# Tuning a nanobody against an HxlR-type protein

The target is a bacterial HTH hxlR-type domain-containing protein.

Target sequence: MLDQVGDKWSMLILIALAAGPRRFSALARLLPDISKRMLTQTLRGLERDGFVEREVFATKPPSVEYRLSDLGSTLLDPLAQLVRWAERSHPAIRSAQTRFDAAGG

Starting nanobody, numbered sequentially rather than by an antibody scheme: EVKLVESGGGLVQPGGSLRLSCAASGFSIEVYNMGWYRQTPGKQRDLVADIDFNDNTKYGDSVKGRFTISRDNTKNTVYLQMNSLKPEDTAVYYCARRLTTTSRERHYWGQGTQVTVSS

Backbone model:
């Protein structure tokens, strides 16, 4: 469970779905750095854990949407606190990276 | 506790400008869809502007090109810059946090701020 919710892509997908249902292609456009393989794997894990639901619509051709579940929505505030921490800590993290890189790693 | 406090409303002449602010507490705005809505007496609240976690914006047709939504995540505040105001922009303006799940779409609303455009 922590491996799934602690994953960068899981966090970003949950945030993106808070705005409403999205097709796979819309998620890929919102998250341009994720590979399609990783997006598929991450969505499957989120669905398995009950944070995201997959819905197939009887259209021509059939369309698929991913939606944030009520359970999944309970993660948004914890994730927001982590995002805020990362934003506040970014200068200190960059300084540490610079020192590490200067020392030859 | 989730709280949204709007400010910046008032009386302005046609063609004038106002900047609305929405200070949020009890949650971080950066992971939610935030928006401005407006309501005249006896009518439903209409979307004015919406901003998502990636700063993608959406506007109601009657305000496009005149209004700009923005946010400052470090101040946990959402803004609405309103230019070229018209009498038909007179309304109570509400800040909202929007969340959509499999079971429902929910808005958390502020108390509203009155904007009056009078010739």
């Amino acid at each position: 469970m922590l491996d799934q919710v602690g994953d960068k892509w899981s966090m970003l997908i949950l945030i993106a779905l808070a705005a409403g249902p999205r097709r796979f292609s819309a998620l890929a456009r919102l998250l341009p750095d994720i590979s399609k393989r990783m997006l598929t794997q991450t969505l499957r894990g989120l669905e398995r854990d009950g944070f995201v639901e997959r819905e197939v619509f009887a259209t021509k051709p059939p369309s698929v949407e991913y939606r944030l579940s009520d359970l999944g929505s309970t993660l948004l505030d914890p994730l927001a606190q982590l995002v805020r921490w990362a934003e506040r800590s970014h200068p200190a993290i960059r300084s540490a990276q610079t020192r590490f890189d200067a020392a030859g790693g | 506790e989730v709280k949204l406090v709007e400010s910046g409303g008032g009386l302005v002449q046609p063609g004038g400008s106002l900047r609305l602010s929405c200070a949020a507490s009890g949650f971080s705005i950066e992971v939610y869809n935030m928006g401005w809505y407006r309501q005249t007496p006896g009518k439903q609240r209409d979307l004015v502007a919406d901003i998502d976690f990636n700063d993608n914006t959406k506007y109601g047709d009657s305000v496009k090109g005149r209004f700009t939504i923005s946010r400052d995540n470090t101040k946990n505040t959402v803004y609405l810059q309103m230019n070229s105001l018209k009498p038909e922009d007179t309304a109570v303006y509400y800040c909202a946090r929007r969340l959509t799940t499999t079971s429902r779409e929910r808005h958390y609303w502020g108390q509203g701020t009155q904007v009056t455009v009078s010739s």

Every structure and outcome here is a computer prediction, not a measurement from the lab.

## 1. Y32R + R104K

Y32R + R104K ranks worse than the starting nanobody, our first reference. In the binder's CDR1 loop, Y32 rests against target L76 and hydrogen bonds to target D77, while R104 in CDR3 has no stable partner. Arginine could in principle pair with that aspartate, but the mutant cannot be placed reliably, so its contacts offer no explanation.

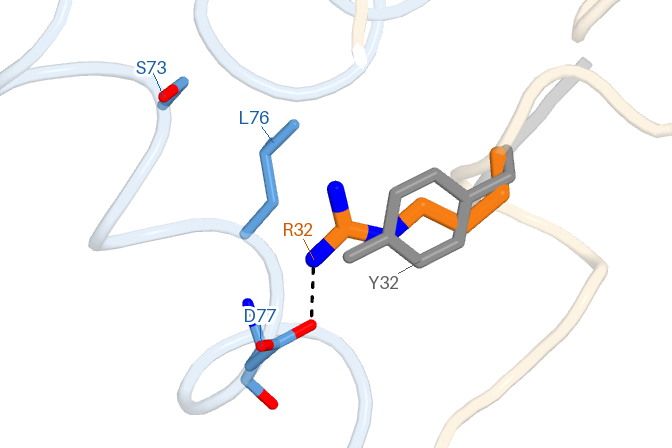
Y32R near target S73, L76 and D77, with the old side chain in gray, the new one in orange and target residues in blue. Throughout, dashed lines are the polar contacts of just the one model drawn; the discussion ignores those that don't recur across predictions.

## 2. E30I + N33L

E30I + N33L is a far better predicted binder and becomes the reference. Binder E30 holds a negative charge close to the negative target E87. Isoleucine removes that charge and settles against A80, V83 and R84 on a target helix. At binder position 33, leucine keeps asparagine's contact with target A19, but offers its methyl group a nonpolar partner. Both changes look chemically favorable, though their shares of the gain cannot be separated.

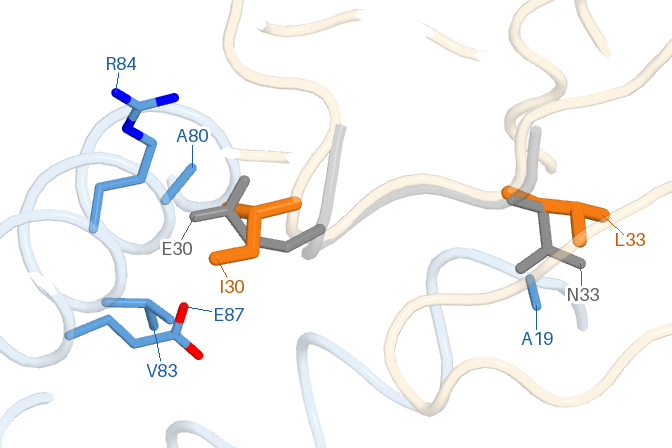
E30I + N33L with target A19, A80, V83, R84 and E87.

## 3. L33D

With L33D, computed binding goes down sharply. Binder L33 lies against target A19, whereas the aspartate mutant has no dependable modelled position. A likely reason is that a carboxylate would have to shed water beside an alanine side chain that offers neither a charge nor a hydrogen bond in return.

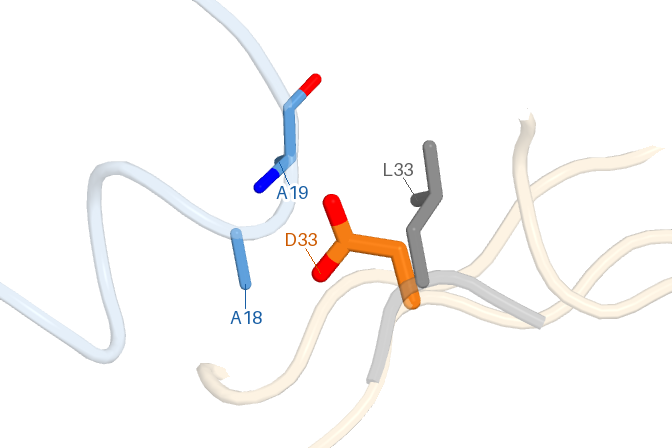
L33D, laid onto the reference's pose, beside target A18 and A19.

## 4. I30G

I30G scores below the reference. Glycine has no side chain to replace isoleucine's contact with target A80, V83 and R84, and the nanobody adopts a different orientation. Being uncharged is apparently not enough here: the position seems to need some nonpolar bulk, and glycine may also loosen the loop.

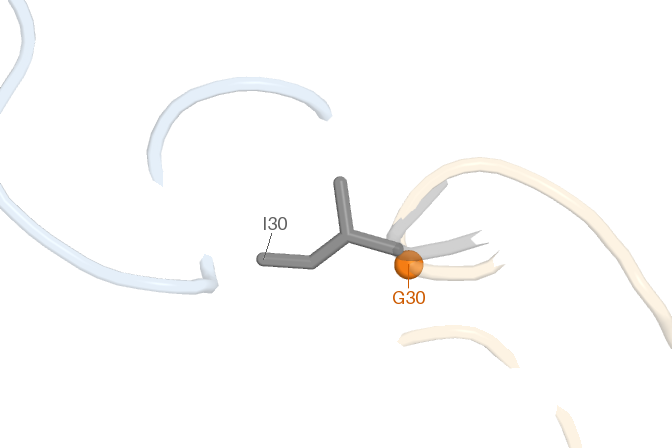
I30G, with the reference binder laid onto the new pose and no target residue near enough to draw.

## 5. S28T + H107D

S28T + H107D ranks about level with the reference and is not kept. Binder S28 touches target R84. Threonine retains that contact, reaches target A80 and hydrogen bonds to target Q81, but binder I30 loses its hold on target R84. Binder position 107 has no lasting contact in either form. The gains and the loss may simply cancel.

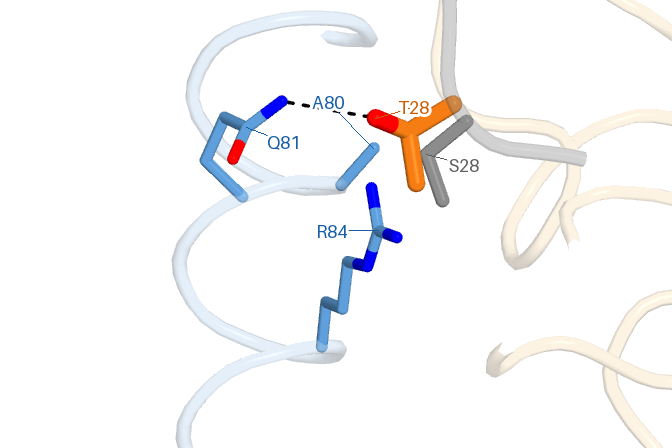
S28T beside target A80, Q81 and R84.

## 6. K58N + R106Y

K58N + R106Y is a poorer predicted binder. Neither K58 in CDR2 nor R106 in CDR3 consistently meets the target. The mutant sits differently, with N58 just grazing target R84 and Y106 brushing target R94. Such faint contacts do not explain the drop, but swaps outside the interface can evidently alter the modelled arrangement.

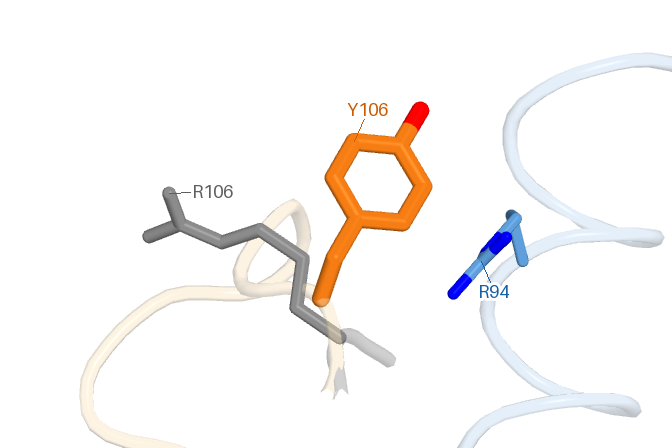
R106Y near target R94, with the reference binder laid onto the new pose.

## 7. F53I

F53I ranks far worse than the reference. The F53 ring in CDR2 covers I15 and A16 on a target helix. Isoleucine reaches only target I15, and binder L99 also loses contact with target A18. Since both side chains are hydrophobic, the ring's reach and flat shape probably make the difference.

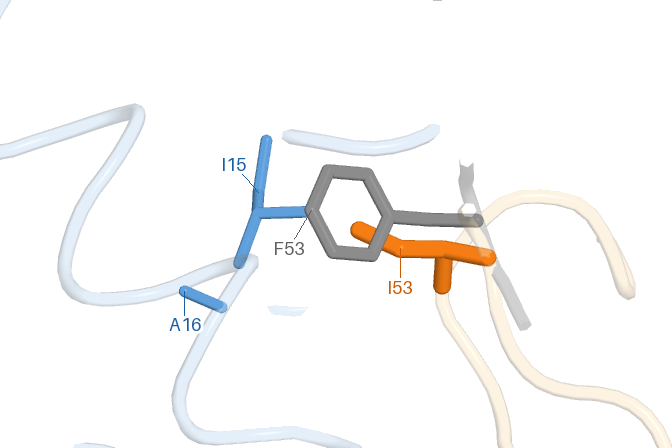
F53I against target I15 and A16.

## 8. Y32M

Computed binding falls steeply with Y32M. Methionine still leans on target L76, as tyrosine does, but the hydrogen bond to target D77 disappears. This single swap suggests that nonpolar contact alone is insufficient. Tyrosine suits this mixed patch by supplying a ring for the leucine and a hydroxyl for the aspartate.

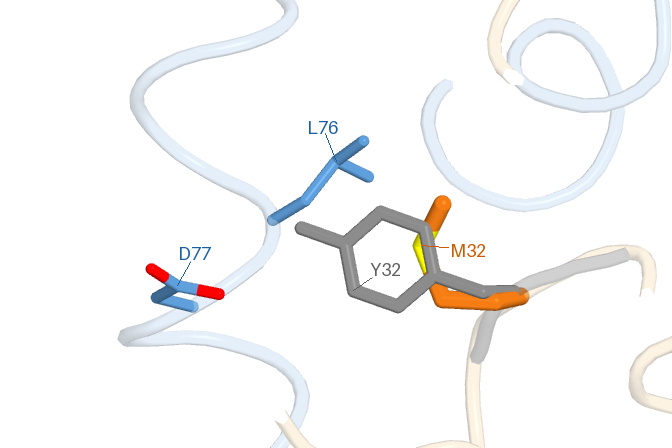
Y32M beside target L76 and D77.

## 9. L99Y + T102S

L99Y + T102S scores below the reference. In CDR3, Y99 keeps leucine's contacts with target A18 and L76 and adds target S73. Binder S102 preserves threonine's contacts with target E53 and R67 and its backbone hydrogen bond to target L68, while gaining a hydrogen bond to that E53. The contacts do not account for the decline, a reminder that extra interactions need not mean a better fit.

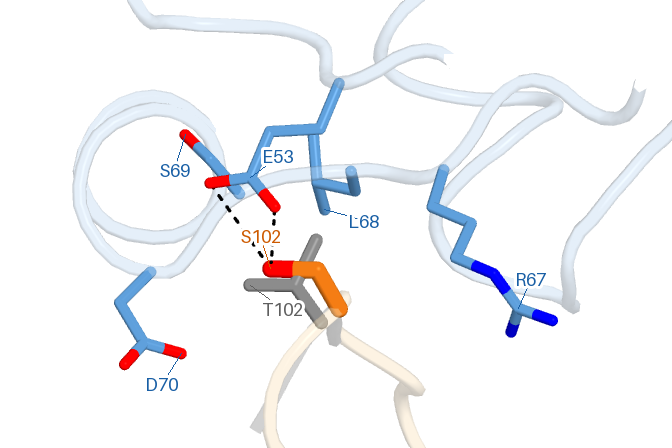
T102S among target E53, R67, L68, S69 and D70.

## 10. R98D + L99M

R98D + L99M is a much poorer predicted binder. Binder R98 only skims target A18 and A19, and aspartate skims A18 alone. Next door, L99's firm contact with target A18 and L76 gives way to methionine's glancing touches on target A18, S73 and L76, and the nanobody shifts. Looser packing, the charge reversal or both could be responsible.

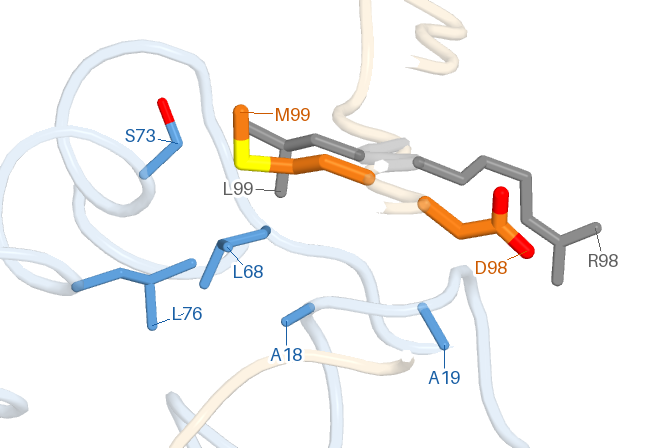
R98D + L99M with target A18, A19, L68, S73 and L76.

## 11. L33M + T102M

L33M + T102M ranks far below the reference. Binder M33 still meets target A19, and M102 retains both the contact with target E53 and R67 and the backbone hydrogen bond to target L68. With the partners unchanged, the contacts leave this loss unexplained. Flexible methionines may fit less snugly than the branched residues they replace.

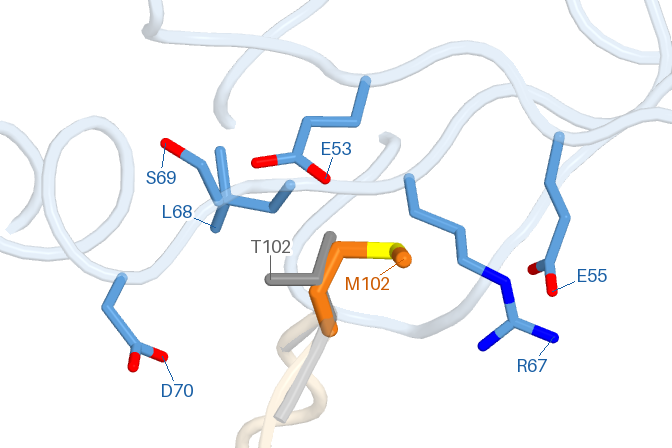
T102M among target E53, E55, R67, L68, S69 and D70.

## 12. Y32N + L99Y

Y32N + L99Y sends computed binding far down. In the reference, Y32 engages target L76 and D77, and L99 sits against target A18 and L76. No trustworthy arrangement emerges for the mutant. Asparagine is probably too short to do tyrosine's job, although L99Y also appears in an earlier losing pair and may share the blame.

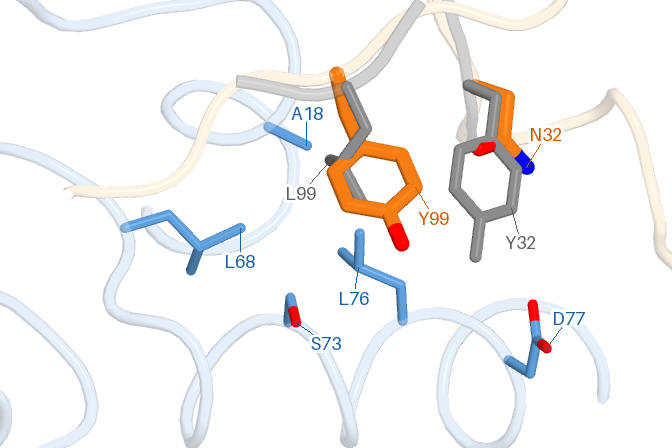
Y32N + L99Y with target A18, L68, S73, L76 and D77.

## 13. V31I

V31I scores far below the reference. Binder V31 nestles among target I15, L76 and A80, where helices come together. Isoleucine is only one carbon larger, yet the prediction no longer settles on a clear binding position. The space may be fitted so closely to valine that even this addition is too much.

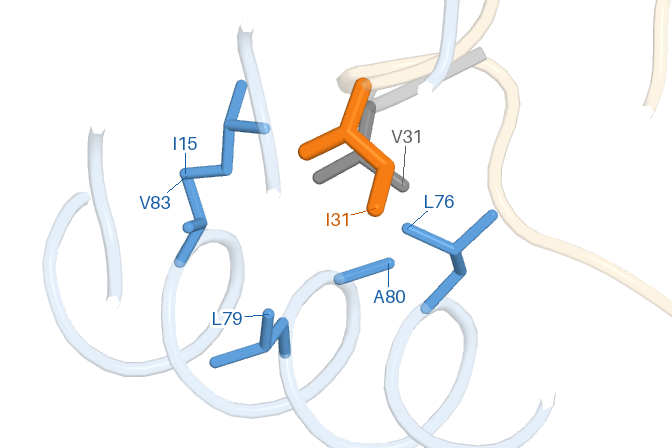
V31I among target I15, L76, L79, A80 and V83.

## 14. S28T + N54F

S28T + N54F ranks better and becomes the new reference. Where binder N54 has no regular partner, phenylalanine reaches a hydrophobic patch of target A16, L30 and L31. T28 again keeps serine's contact with target R84, adding target A80 and a hydrogen bond to target Q81. Elsewhere, binder D52 gains a salt bridge with target R22, while I30 loses target R84 and F53 loses target A16.

Because S28T brings no net gain in mutant 5, the new ring is the likelier contributor, but neither swap is tested alone.

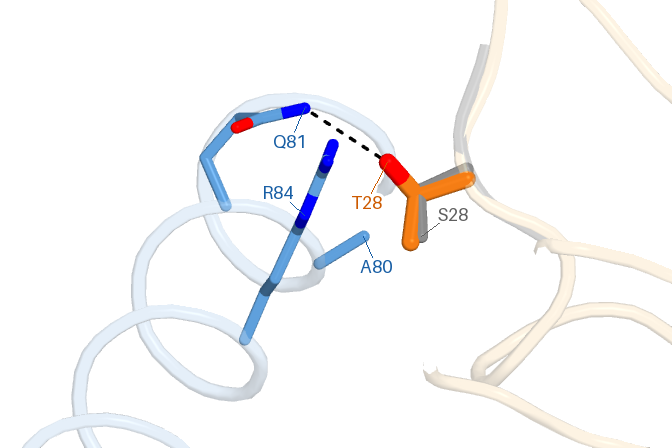
S28T with target A80, Q81 and R84.

## 15. I30V

Computed binding goes up with I30V, which is carried forward as the reference. Isoleucine at this stage touches target A80 and V83. The smaller valine keeps both and regains target R84, which binder framework residue N73 now also meets. Trimming a carbon may let this side of the nanobody sit closer to the helix while preserving the nonpolar contact that glycine lacks.

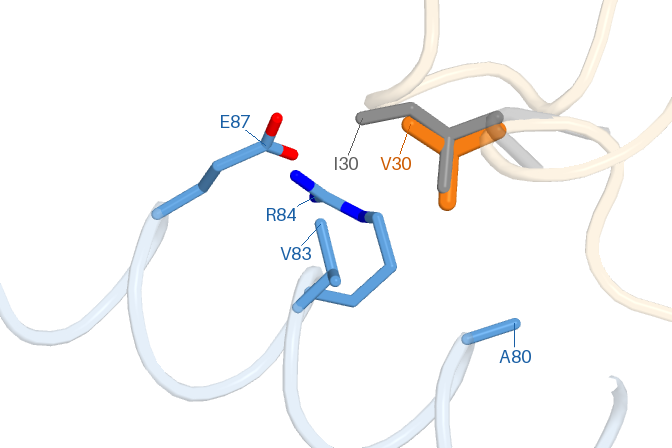
I30V beside target A80, V83, R84 and E87.

## 16. V30D + T102I

V30D + T102I is a poorer predicted binder than the new reference. D30 trades valine's snug contacts for a salt bridge with target R84, and puts a negative charge back near target E87. Target R84 also gains a hydrogen bond from binder N76 and loses binder N73. I102 keeps target E53, R67 and the backbone bond to L68, but loses target S69. The new polar bonds apparently fail to offset the repulsion and lost packing, though either swap could drive the decline.

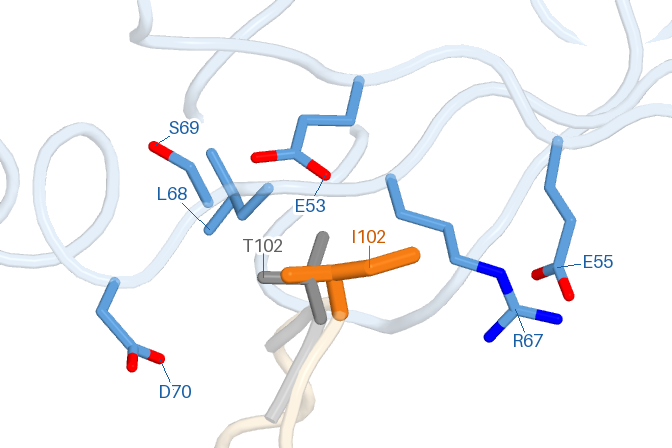
T102I among target E53, E55, R67, L68, S69 and D70.

## 17. Y32K + F53W

Y32K + F53W ranks much worse. K32 forms a salt bridge with target D77 but gives up tyrosine's contact with target L76. W53 meets target I15 and V83, just as phenylalanine does. Nearby contacts reshuffle: binder V31 trades target L76 for V83, F54 gains target I15, L99 gains target S73, and T28 and N73 let go of target R84. A charge pair may be a poor substitute for tyrosine, or the bulkier tryptophan may displace its neighbors.

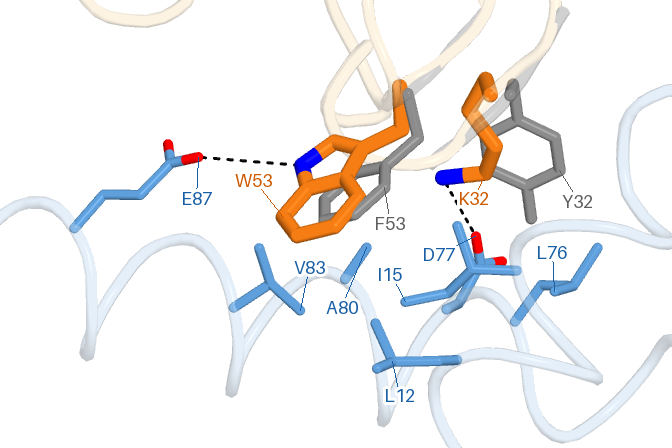
Y32K + F53W with target L12, I15, L76, D77, A80, V83 and E87.

## 18. F54I + T100M

With F54I + T100M, computed binding drops a long way. Binder F54 spans target A16, L30 and L31, while isoleucine holds only L30. M100 exchanges threonine's contact with target P21 for target G20 and a backbone hydrogen bond to target A18. Binder F53 moves from target V83 to A16 and L30, and L99 gains target S73, but D52's salt bridge to target R22 and N73's contact with target R84 vanish. Poorer coverage of the hydrophobic patch is a plausible cause, though T100M may contribute.

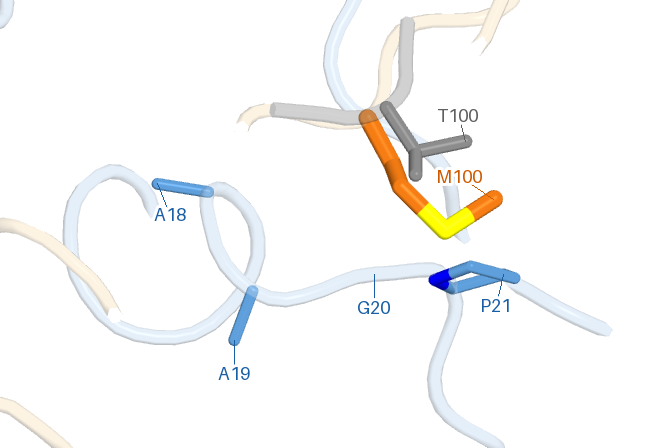
T100M beside target A18, A19, G20 and P21.

## 19. V31R + Y32M

V31R + Y32M scores far below the reference. Binder V31 normally tucks between target I15, L76 and A80, with Y32 engaging target L76 and D77, but the mutant's placement is too uncertain to read contacts from. Y32M is already costly alone, and a long, charged arginine probably fits badly in valine's small nonpolar space.

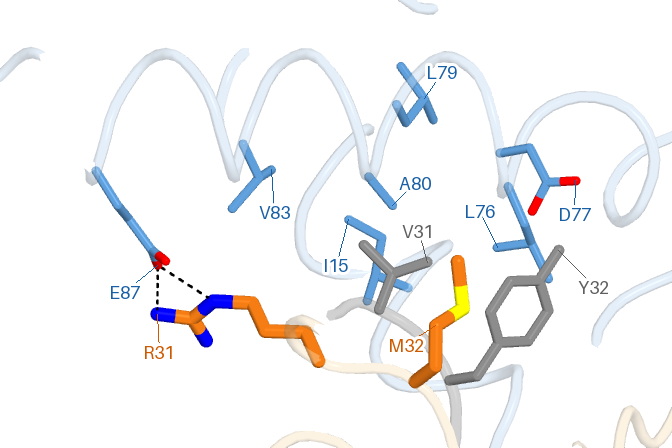
V31R + Y32M with target I15, L76, D77, L79, A80, V83 and E87.

## What this target wants from a binder

The best design overall is mutant 15, which carries S28T + E30V + N33L + N54F relative to the start. It ranks far better than the starting nanobody, and its interface is predicted with confidence.

Final sequence: EVKLVESGGGLVQPGGSLRLSCAASGFTIVVYLMGWYRQTPGKQRDLVADIDFFDNTKYGDSVKGRFTISRDNTKNTVYLQMNSLKPEDTAVYYCARRLTTTSRERHYWGQGTQVTVSS

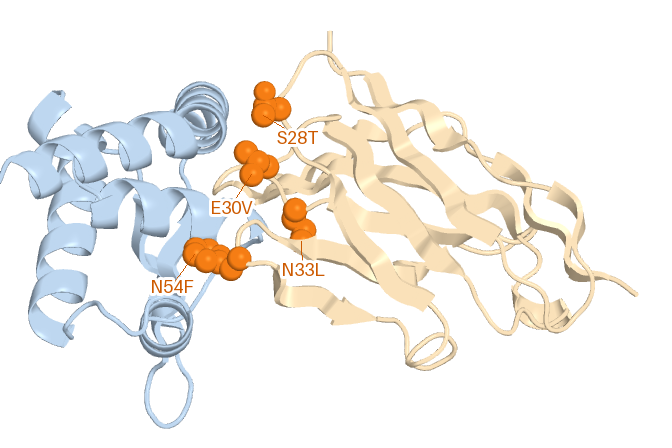
The whole final complex, with the target in pale blue, the binder in pale orange and the side chains that differ from the start as orange spheres.

The predictions favor a CDR1 with closely sized nonpolar side chains along the target's helices. That means valine at 30 against target A80, V83 and R84, valine at 31 between target I15, L76 and A80, and leucine at 33 on target A19. Position 32 favors tyrosine, which serves both target L76 and D77, and every mutant replacing it ranks lower. Binder T28 and N73 add contact around target R84, though their individual value is unclear.

In CDR2, the predictions favor aromatic rings: F53 on target I15 and V83, and F54 on target A16, L30 and L31, beside the salt bridge from binder D52 to target R22. In CDR3, no tested mutant improves on the original residues. Binder L99 lies on target A18 and L76, T100 meets target P21, T101 and S103 hydrogen bond to target D70, and T102 pairs its backbone with target L68.

The changes to avoid, as modelled, are negative charge at binder positions 30 and 33, glycine at 30, extra bulk at 31 and loss of the rings at 32, 53 and probably 54. An added hydrogen bond or salt bridge is no guarantee of progress. The predictions favor side chains that match the size and shape of the target's nonpolar patches while leaving the existing polar contacts intact.